# Editing a nanobody against RsfS

The target is ribosomal silencing factor RsfS from Clostridia.

Target sequence: MTLDPGVLAETAVRAARSKKAYDIVVLNISTSSIMADNFLICTGRSTIHVKSIAEGIIEEIEKEAGLVPRLEGWRQAKWILMDYGSLIVHVFLEEDRKFYNLERLWGDAGKLGLARNE

Starting nanobody, numbered sequentially along the chain: QVQLVESGGGLVQAGDSLRLSCAASGRTFGSLASGWFRQALGKEREFVAVISWSTGRTYYTDSVKGRFTISRDNAKNTVYLQMNSLKPEDTAVYYCARLNLYLGLDIDGPSGYAYWGQGTQVTVSS

Predicted complex (target, then binder):
């Protein structure tokens, strides 16, 4: 491995926290899928906040790891997806997070427990 | 809104090779991996191979390991299946598909795949 999956997830969590993201959850999906090692899921209060959280994560990961993501959903910002390979970051509006419910679909994957903003 | 188009199928002899291509047009959201499935006459559609777009990690059904290779070209939004040492039991319609993260974890079953091509026939005569 060229990069520790846990370190990348921790970097993203710190950035999400600094942008005041809500309900930050990390799911370890490495035993369940080849797609990634971890999902980071978090919530913003508005589309502007969702973009701000995503920008903070992009900046911090580029600074610390030199990585840029494949980015989806930026224009509408109801669900921004940032694909770093080993880590997939999901920044949602509350309503969209509840609707898609990735935690249920990918549930029983381990949680890192690094940050929750309850 | 994405269309997947397979090409490269045909009639060949046992032991021959074929290369299938699957080009995508349009956009998908949350499509993180692409797979190949096949369906022989009178049978259920079965998983063949899958590749992650970002990492290039792959997974194969046992019956094709060592003979088939899945690959992708991210710039062309295209996935390939190189099929070597073909056998009559490989005869099937081959479908490409895009795995979607909000459909679930099942990388080797069809329920996790949101978008499908129309298929290309591969026939291997003995």
């Amino acid at each position: 491995m060229t990069l520790d999956p846990g370190v990348l997830a921790e970097t993203a969590v710190r950035a999400a926290r600094s942008k005041k993201a809500y309900d930050i959850v990390v799911l370890n999906i490495s035993t369940s899928s080849i797609m990634a090692d971890n999902f980071l899921i978090c919530t913003g209060r508005s589309t502007i906040h969702v973009k701000s959280i995503a920008e903070g994560i992009i900046e911090e990961i580029e600074k610390e790891a030199g990585l840029v993501p494949r980015l989806e959903g930026w224009r509408q910002a109801k669900w921004i997806l940032m694909d770093y390979g080993s880590l997939i970051v999901h920044v949602f509006l509350e309503e969209d997070r509840k609707f898609y419910n990735l935690e249920r679909l990918w549930g029983d994957a381990g949680k890192l427990g690094l940050a929750r903003n309850e | 809104q994405v269309q997947l188009v397979e090409s490269g199928g045909g009639l060949v002899q046992a032991g021959d090779s074929l290369r299938l291509s699957c080009a995508a047009s349009g956009r998908t959201f949350g499509s993180l991996a692409s797979g190949w499935f096949r369906q022989a006459l009178g049978k259920e559609r079965e998983f063949v191979a899958v590749i992650s777009w970002s990492t290039g990690r792959t997974y194969y059904t046992d019956s094709v390991k060592g003979r088939f290779t899945i690959s992708r070209d991210n710039a062309k939004n295209t996935v390939y299946l190189q099929m070597n040492s073909l056998k009559p039991e490989d005869t099937a319609v081959y479908y490409c598909a895009r795995l979607n993260l909000y459909l679930g974890l099942d990388i080797d079953g069809p329920s996790g795949y949101a978008y499908w091509g129309q298929g290309t026939q591969v026939t291997v005569s003995s």

All structures and binding changes described here come from computation, and none has been checked by experiment.

Round 1. What does Arg27→Lys/Leu99→Phe do to the starting nanobody, the first reference? The pair comes out ahead in the prediction and becomes the reference. In CDR3, Leu99 lies against target Met35, and Phe99 keeps that contact while also reaching target Trp106. The binder's Val50 loses touch with target Ile34. Neither side chain at CDR1 position 27 has a steady contact, so the aromatic ring is the likelier cause, though the edits are not separated.

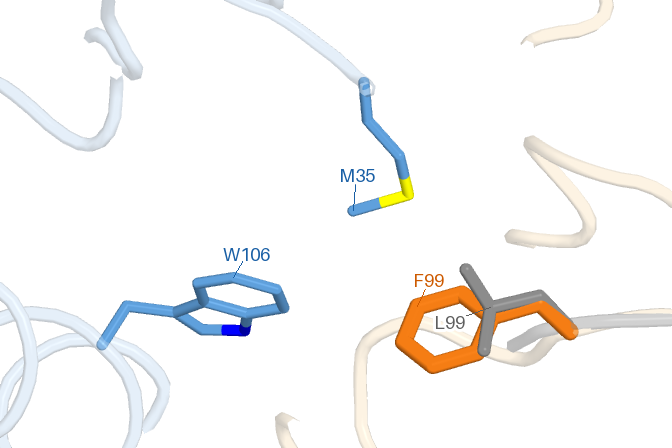
Leu99→Phe beside target Met35 and Trp106, with the old side chain gray, the new one orange and target residues blue. These views use one predicted model apiece and draw its polar contacts as dashes; some don't hold up in repeat predictions, and the text doesn't count them.

Round 2. How does Phe99→Met alone compare? It gives a poorer predicted binder, and Phe99 stays. Methionine still meets target Met35 but misses Trp106, and the return of the binder's Val50 to target Ile34 does not compensate. A flat ring seems to bridge Met35 and Trp106 better than a flexible chain.

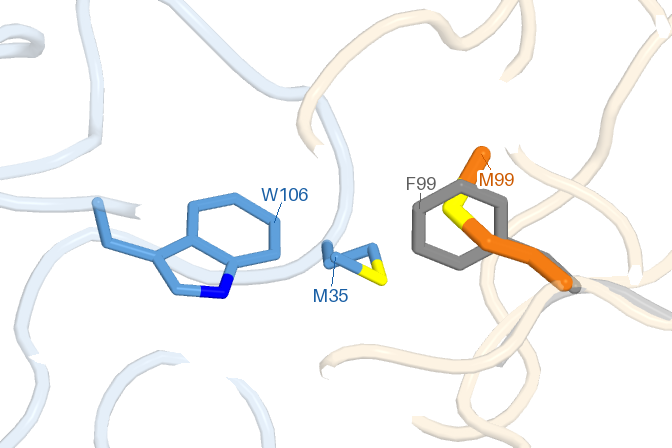
Phe99→Met with target Met35 and Trp106.

Round 3. What follows from Thr55→Ser/Phe99→Leu? Predicted affinity is much lower, and both edits are dropped. Leu99, like methionine, reaches target Met35 without Trp106. In CDR2, Thr55 rests on target Gly85, whereas serine, a methyl group smaller, only grazes target Ile34 and Met35. Each edit gives up some packing, and either could contribute.

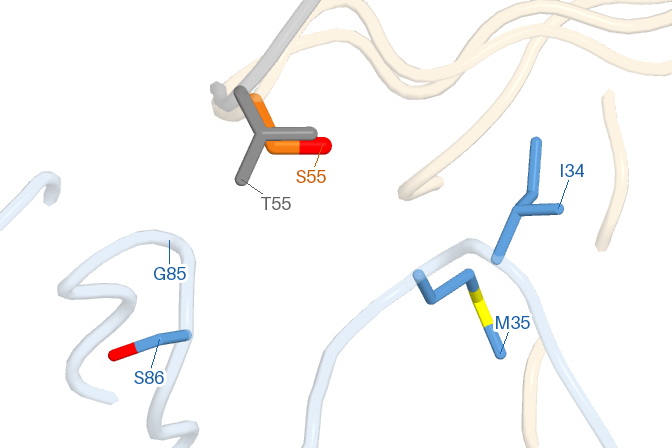
Thr55→Ser with target Ile34, Met35, Gly85 and Ser86.

Round 4. Does Ile107→Trp/Gly109→Ala in CDR3 change anything? The prediction is about level, so the reference stands. Position 107 trades target Ile34 for Met35, and position 109 has no steady contact either way. The binder gains a backbone hydrogen bond from Ser31 to target Arg70 and packing of Val50 on target Ile34. However, its Tyr102 leaves target Tyr100, and its Leu105 leaves the target's own Leu105. Gains and losses may roughly cancel.

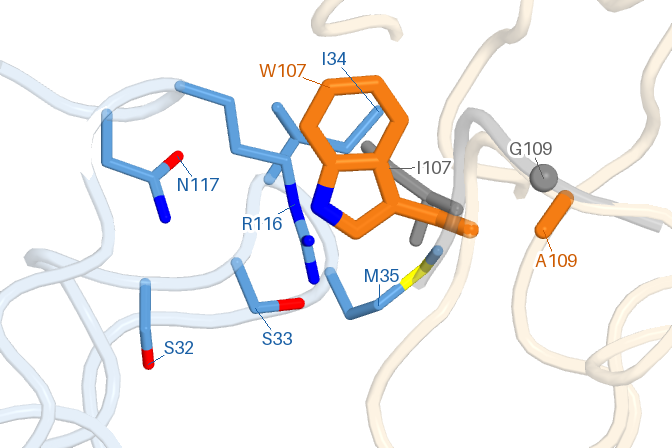
Ile107→Trp/Gly109→Ala with target residues including Ile34, Met35 and Arg116.

Round 5. How does Leu32→Tyr/Arg57→Val fare? The design falls far behind in the prediction and is set aside. No reliable complex emerges, so only the old contacts offer clues. Leu32 in CDR1 sits against target Met35 and Ile88, where a larger, more polar tyrosine may not fit. Arg57 in CDR2 lies along target Ile34 and forms a salt bridge with Asp37, which valine cannot make. Either edit could be responsible.

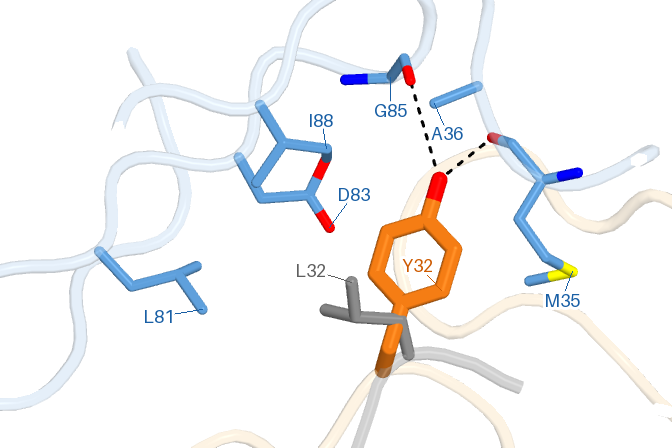
Leu32→Tyr with target residues including Met35, Leu81, Asp83 and Ile88.

Round 6. What is the effect of Thr55→Ser/Leu101→Gly? This is expected to be a much weaker binder and is not kept. The model cannot place it with confidence. In the reference, Leu101 of CDR3 nestles among target Trp79, His90 and Leu102 and makes a backbone hydrogen bond to Trp106. Glycine removes that hydrophobic side chain and may loosen the loop. Thr55→Ser also features in round 3, so it may share the blame.

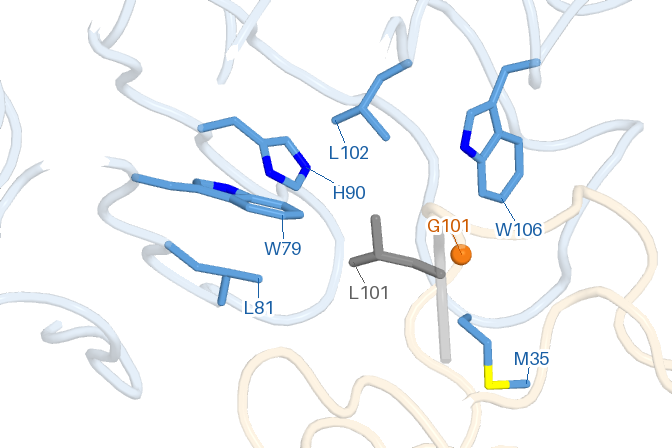
Leu101→Gly with target residues including Trp79, His90, Leu102 and Trp106.

Round 7. What happens with Leu101→Trp/Asp108→Glu? The pair is predicted to destabilize the complex greatly, and the reference is unchanged. Again the binding geometry is uncertain. The binder's Asp108 has no steady contact and glutamate preserves its charge, so suspicion falls mainly on position 101. Together with round 6, this suggests a pocket of limited size, which glycine leaves empty and tryptophan overfills.

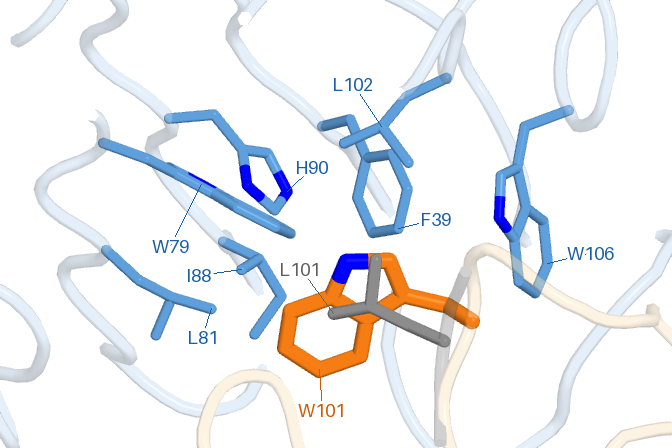
Leu101→Trp with target residues including Trp79, Ile88, His90 and Trp106.

Round 8. Where does Ser52→Asn/Asp106→Glu land? It comes out far behind in the prediction and is discarded. Ser52 in CDR2 only brushes target Ile34 and Met35, while asparagine's amide hydrogen-bonds to the backbone of both. The binder's position 106 makes no steady contact before or after, and its Leu32 loses target Met35. These changes do not readily explain so large a drop, but they show that added hydrogen bonds need not improve a design.

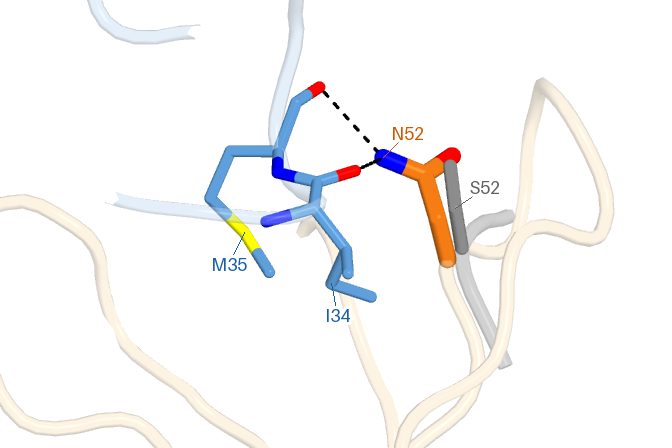
Ser52→Asn with target Ile34 and Met35.

Round 9. What does Gly104→Trp/Leu105→Tyr do in CDR3? Predicted affinity is about the same, and neither edit is carried forward. Gly104 makes only glancing contact with target Leu105 and Trp106, whereas Trp104 settles against that leucine. The binder's Tyr105 covers the same helical patch as its predecessor: target Leu105, Trp106 and Ala109. Its Ser31 also gains a backbone hydrogen bond to target Arg70. The extra bulk fits, with no clear net benefit.

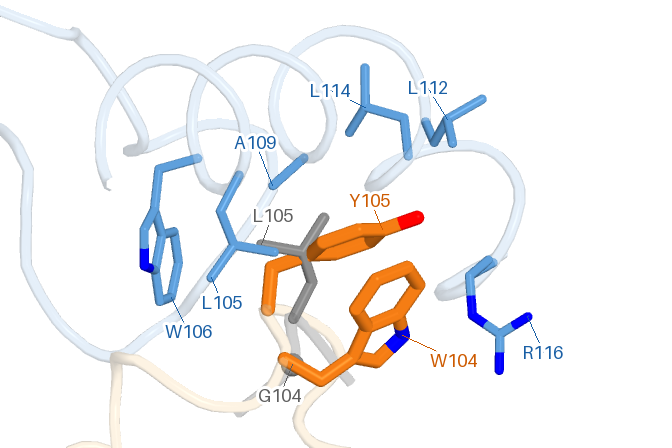
Leu105→Tyr and Gly104→Trp with target residues including Leu105, Trp106 and Ala109.

Round 10. How does Phe99→Trp/Gly109→Ser compare? The result is a poorer predicted binder, so the reference holds. Trp99 touches target Met35 and Trp106 just as phenylalanine does, and the binder's Ser109 has no steady partner. The contacts leave the decline unexplained. The larger ring may fit less comfortably, or the loop may prefer glycine to serine.

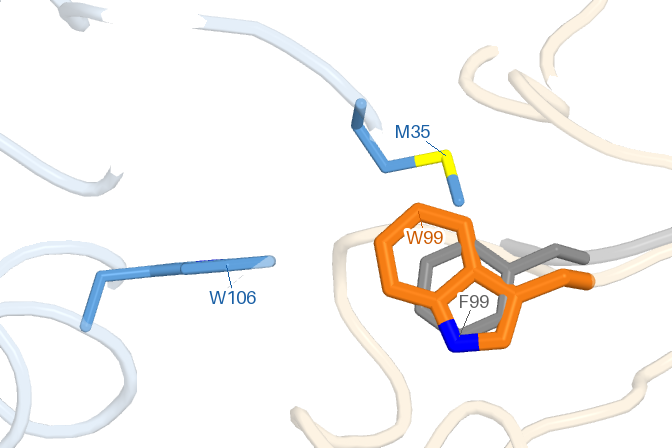
Phe99→Trp with target Met35 and Trp106.

Round 11. What comes of Phe29→Pro in CDR1? Predicted affinity is far lower, and the edit is dropped. Phe29 spreads across target Glu72, Gly73, Trp79 and Leu81, a surface formed mostly by strands. Proline keeps only a faint contact with Glu72. Losing this cover probably explains the result, although proline's rigid backbone could also distort the loop.

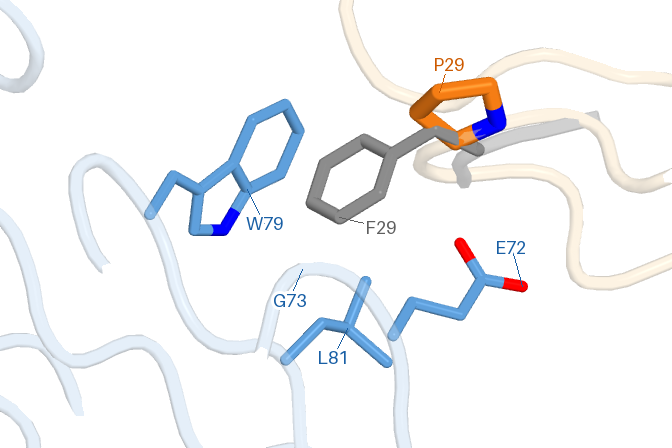
Phe29→Pro with target Glu72, Gly73, Trp79 and Leu81.

Round 12. What about Ser54→Tyr/Asp108→Ile? The pair is expected to be a weaker binder and is not adopted. Ser54 in CDR2 hydrogen-bonds to target Asp83. Tyrosine bonds instead to the backbone of target Val68 and lies against Pro69, Asp83, Tyr84 and Gly85. The binder's Ser31 gains a backbone hydrogen bond to target Arg70, and its Leu32 reaches Asp83. Covering a carboxylate while removing its polar partner may outweigh these gains. The binder's Ile108, with no steady contact, could also carry a cost.

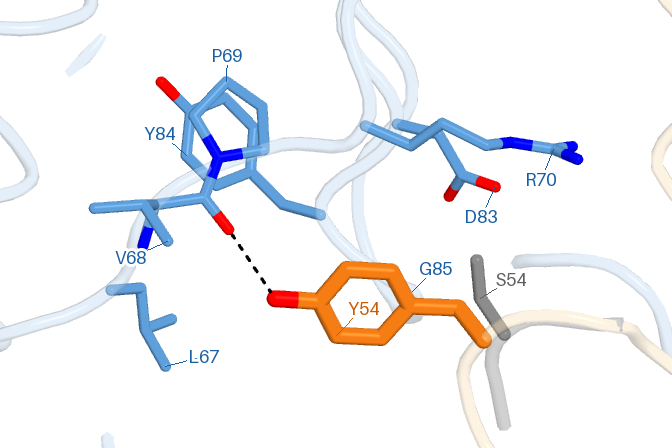
Ser54→Tyr with target residues including Val68, Pro69, Asp83, Tyr84 and Gly85.

Round 13. How does Phe29→Arg/Ser52→Thr turn out? It is roughly even with the reference in the prediction and does not replace it. Arg29 gives up phenylalanine's contacts with target Glu72, Gly73 and Leu81, but stays against Trp79 and hydrogen-bonds to its backbone. Thr52 rests on target Ile34, which serine only skims, and the binder's Leu32 gains target Leu81 and Asp83. Unlike proline, arginine may be long enough to stand in for the ring, perhaps helped by these other gains.

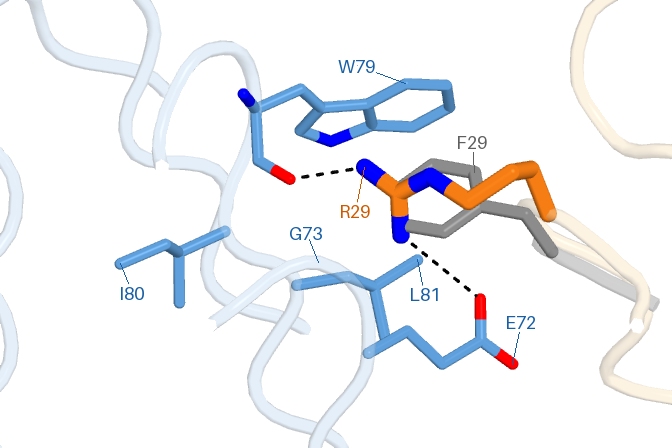
Phe29→Arg with target residues including Glu72, Trp79 and Leu81.

Round 14. What does Asp106→Glu do by itself? Predicted binding is essentially unchanged, and the binder keeps Asp106. Neither acidic side chain touches the target steadily. The loss in round 8 therefore seems to come from Ser52→Asn, alone or in combination with this edit.

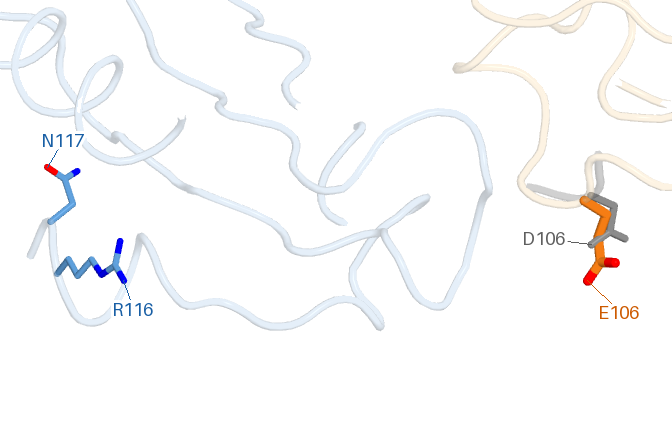
Asp106→Glu with target Arg116 and Asn117.

Round 15. What results from Ser52→Asn/Leu105→Tyr? This pair is predicted to stabilize the complex and becomes the reference. Asn52 again hydrogen-bonds to the backbone of target Ile34 and Met35. Tyr105 lies on target Trp106 and Ala109, giving up the contact with target Leu105, and the binder's Ile107 gains target Met35. Neither edit brings an improvement with its earlier partner, so the benefit may depend on having both.

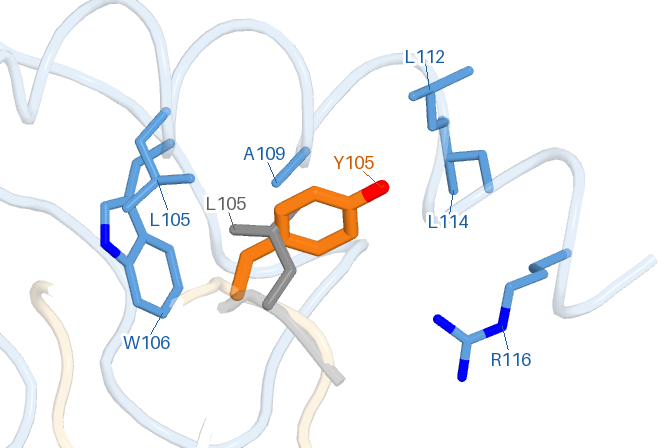
Leu105→Tyr with target residues including Leu105, Trp106 and Ala109.

Round 16. What happens when Tyr105→Leu is made alone? The design is expected to be a far weaker binder, so Tyr105 stays. Leucine touches target Leu105 and Trp106 but misses Ala109. This isolates tyrosine as important when the binder has Asn52, perhaps because its ring spans the helix from Trp106 to Ala109. With Ser52, leucine reaches Ala109 too, which may be why round 9 shows no similar advantage for tyrosine.

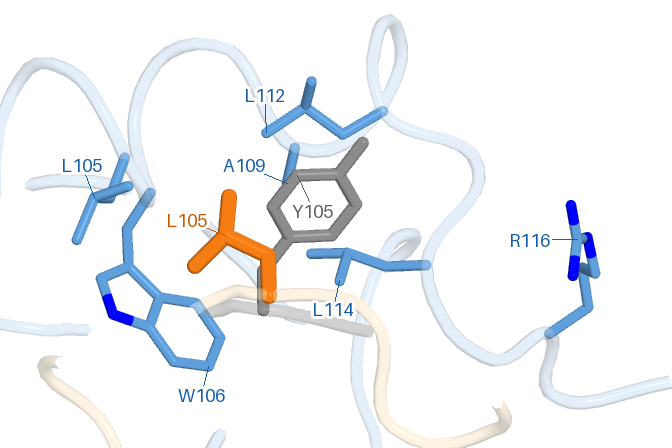
Tyr105→Leu with target residues including Leu105, Trp106 and Ala109.

Round 17. How does Phe99→Ile/Gly104→Asp fare? It is a much poorer predicted binder, and both edits are discarded. No trustworthy arrangement of the complex is found. Isoleucine removes the ring that joins target Met35 and Trp106, while aspartate would put a charge near the hydrophobic target Leu105 and Trp106. Both are plausible causes, and this round cannot distinguish them.

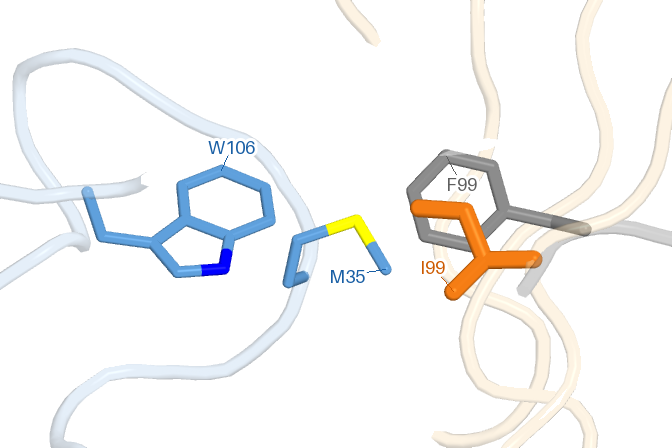
Phe99→Ile with target Met35 and Trp106.

Round 18. What is the effect of Ala33→Gly in CDR1? Predicted affinity is higher, and the edit is kept. Ala33 presses on target Met35, which glycine hardly reaches. The binder's Asn52 now packs against Met35 and keeps its hydrogen bond to that residue's backbone, while losing the one to Ile34. Removing the methyl group may let asparagine and methionine settle together, though added backbone flexibility could also contribute.

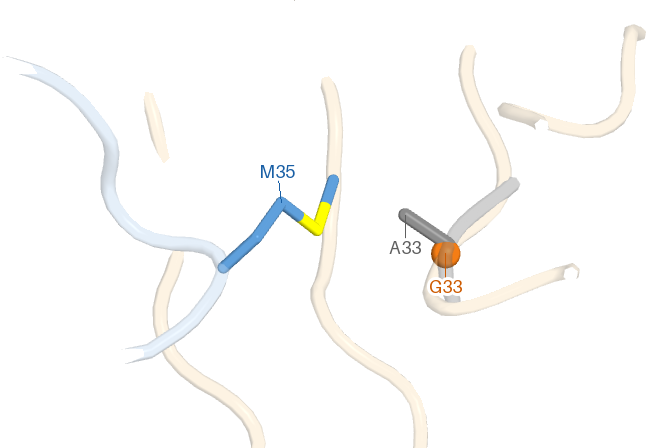
Ala33→Gly with target Met35.

The best design overall is that of round 18, carrying Arg27→Lys/Ala33→Gly/Ser52→Asn/Leu99→Phe/Leu105→Tyr. It is a far better predicted binder than the starting nanobody, and its interface is modelled with confidence.

Final sequence: QVQLVESGGGLVQAGDSLRLSCAASGKTFGSLGSGWFRQALGKEREFVAVINWSTGRTYYTDSVKGRFTISRDNAKNTVYLQMNSLKPEDTAVYYCARFNLYLGYDIDGPSGYAYWGQGTQVTVSS

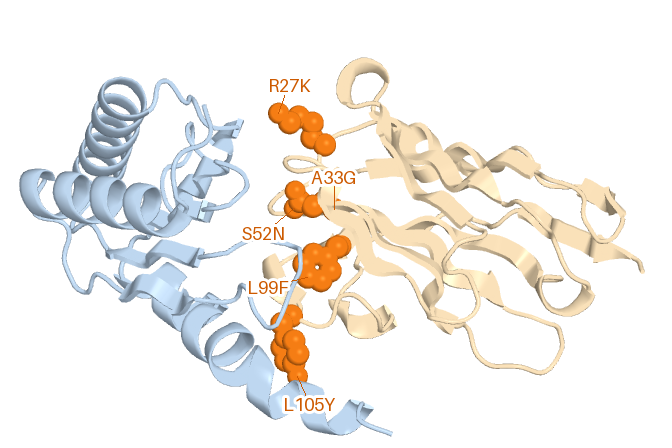
The whole final complex, with the target pale blue, the binder pale orange and side chains that differ from the start as orange spheres.

The predictions favor a binder that covers the target's Met35 loop, the strand surface around Trp79 and the helix bearing Trp106. In CDR3, they favor phenylalanine at 99 to bridge target Met35 and Trp106, and a medium-sized hydrophobic residue, leucine, at 101 beside target Trp79, His90 and Leu102. Tyrosine at 105 is favored over target Trp106 and Ala109 when the binder has Asn52, which bonds to the Met35 backbone. In that setting, glycine is preferred to alanine at binder position 33.

Binder position 29 appears to need a large side chain against target Trp79. The best design also retains Leu32 against target Met35 and Ile88, Ser54 bonded to target Asp83, Thr55 on target Gly85 and Arg57 paired with target Asp37. Support for these is less direct, since each is changed only alongside another edit.

The predictions argue against proline at binder position 29, nonaromatic residues at 99, and Asn52 combined with Leu105. More tentatively, they disfavor very small or very large residues at 101 and a bulky replacement for Ser54. They give no reason to add bulk or hydrogen bonds without regard to how the neighboring residues fit.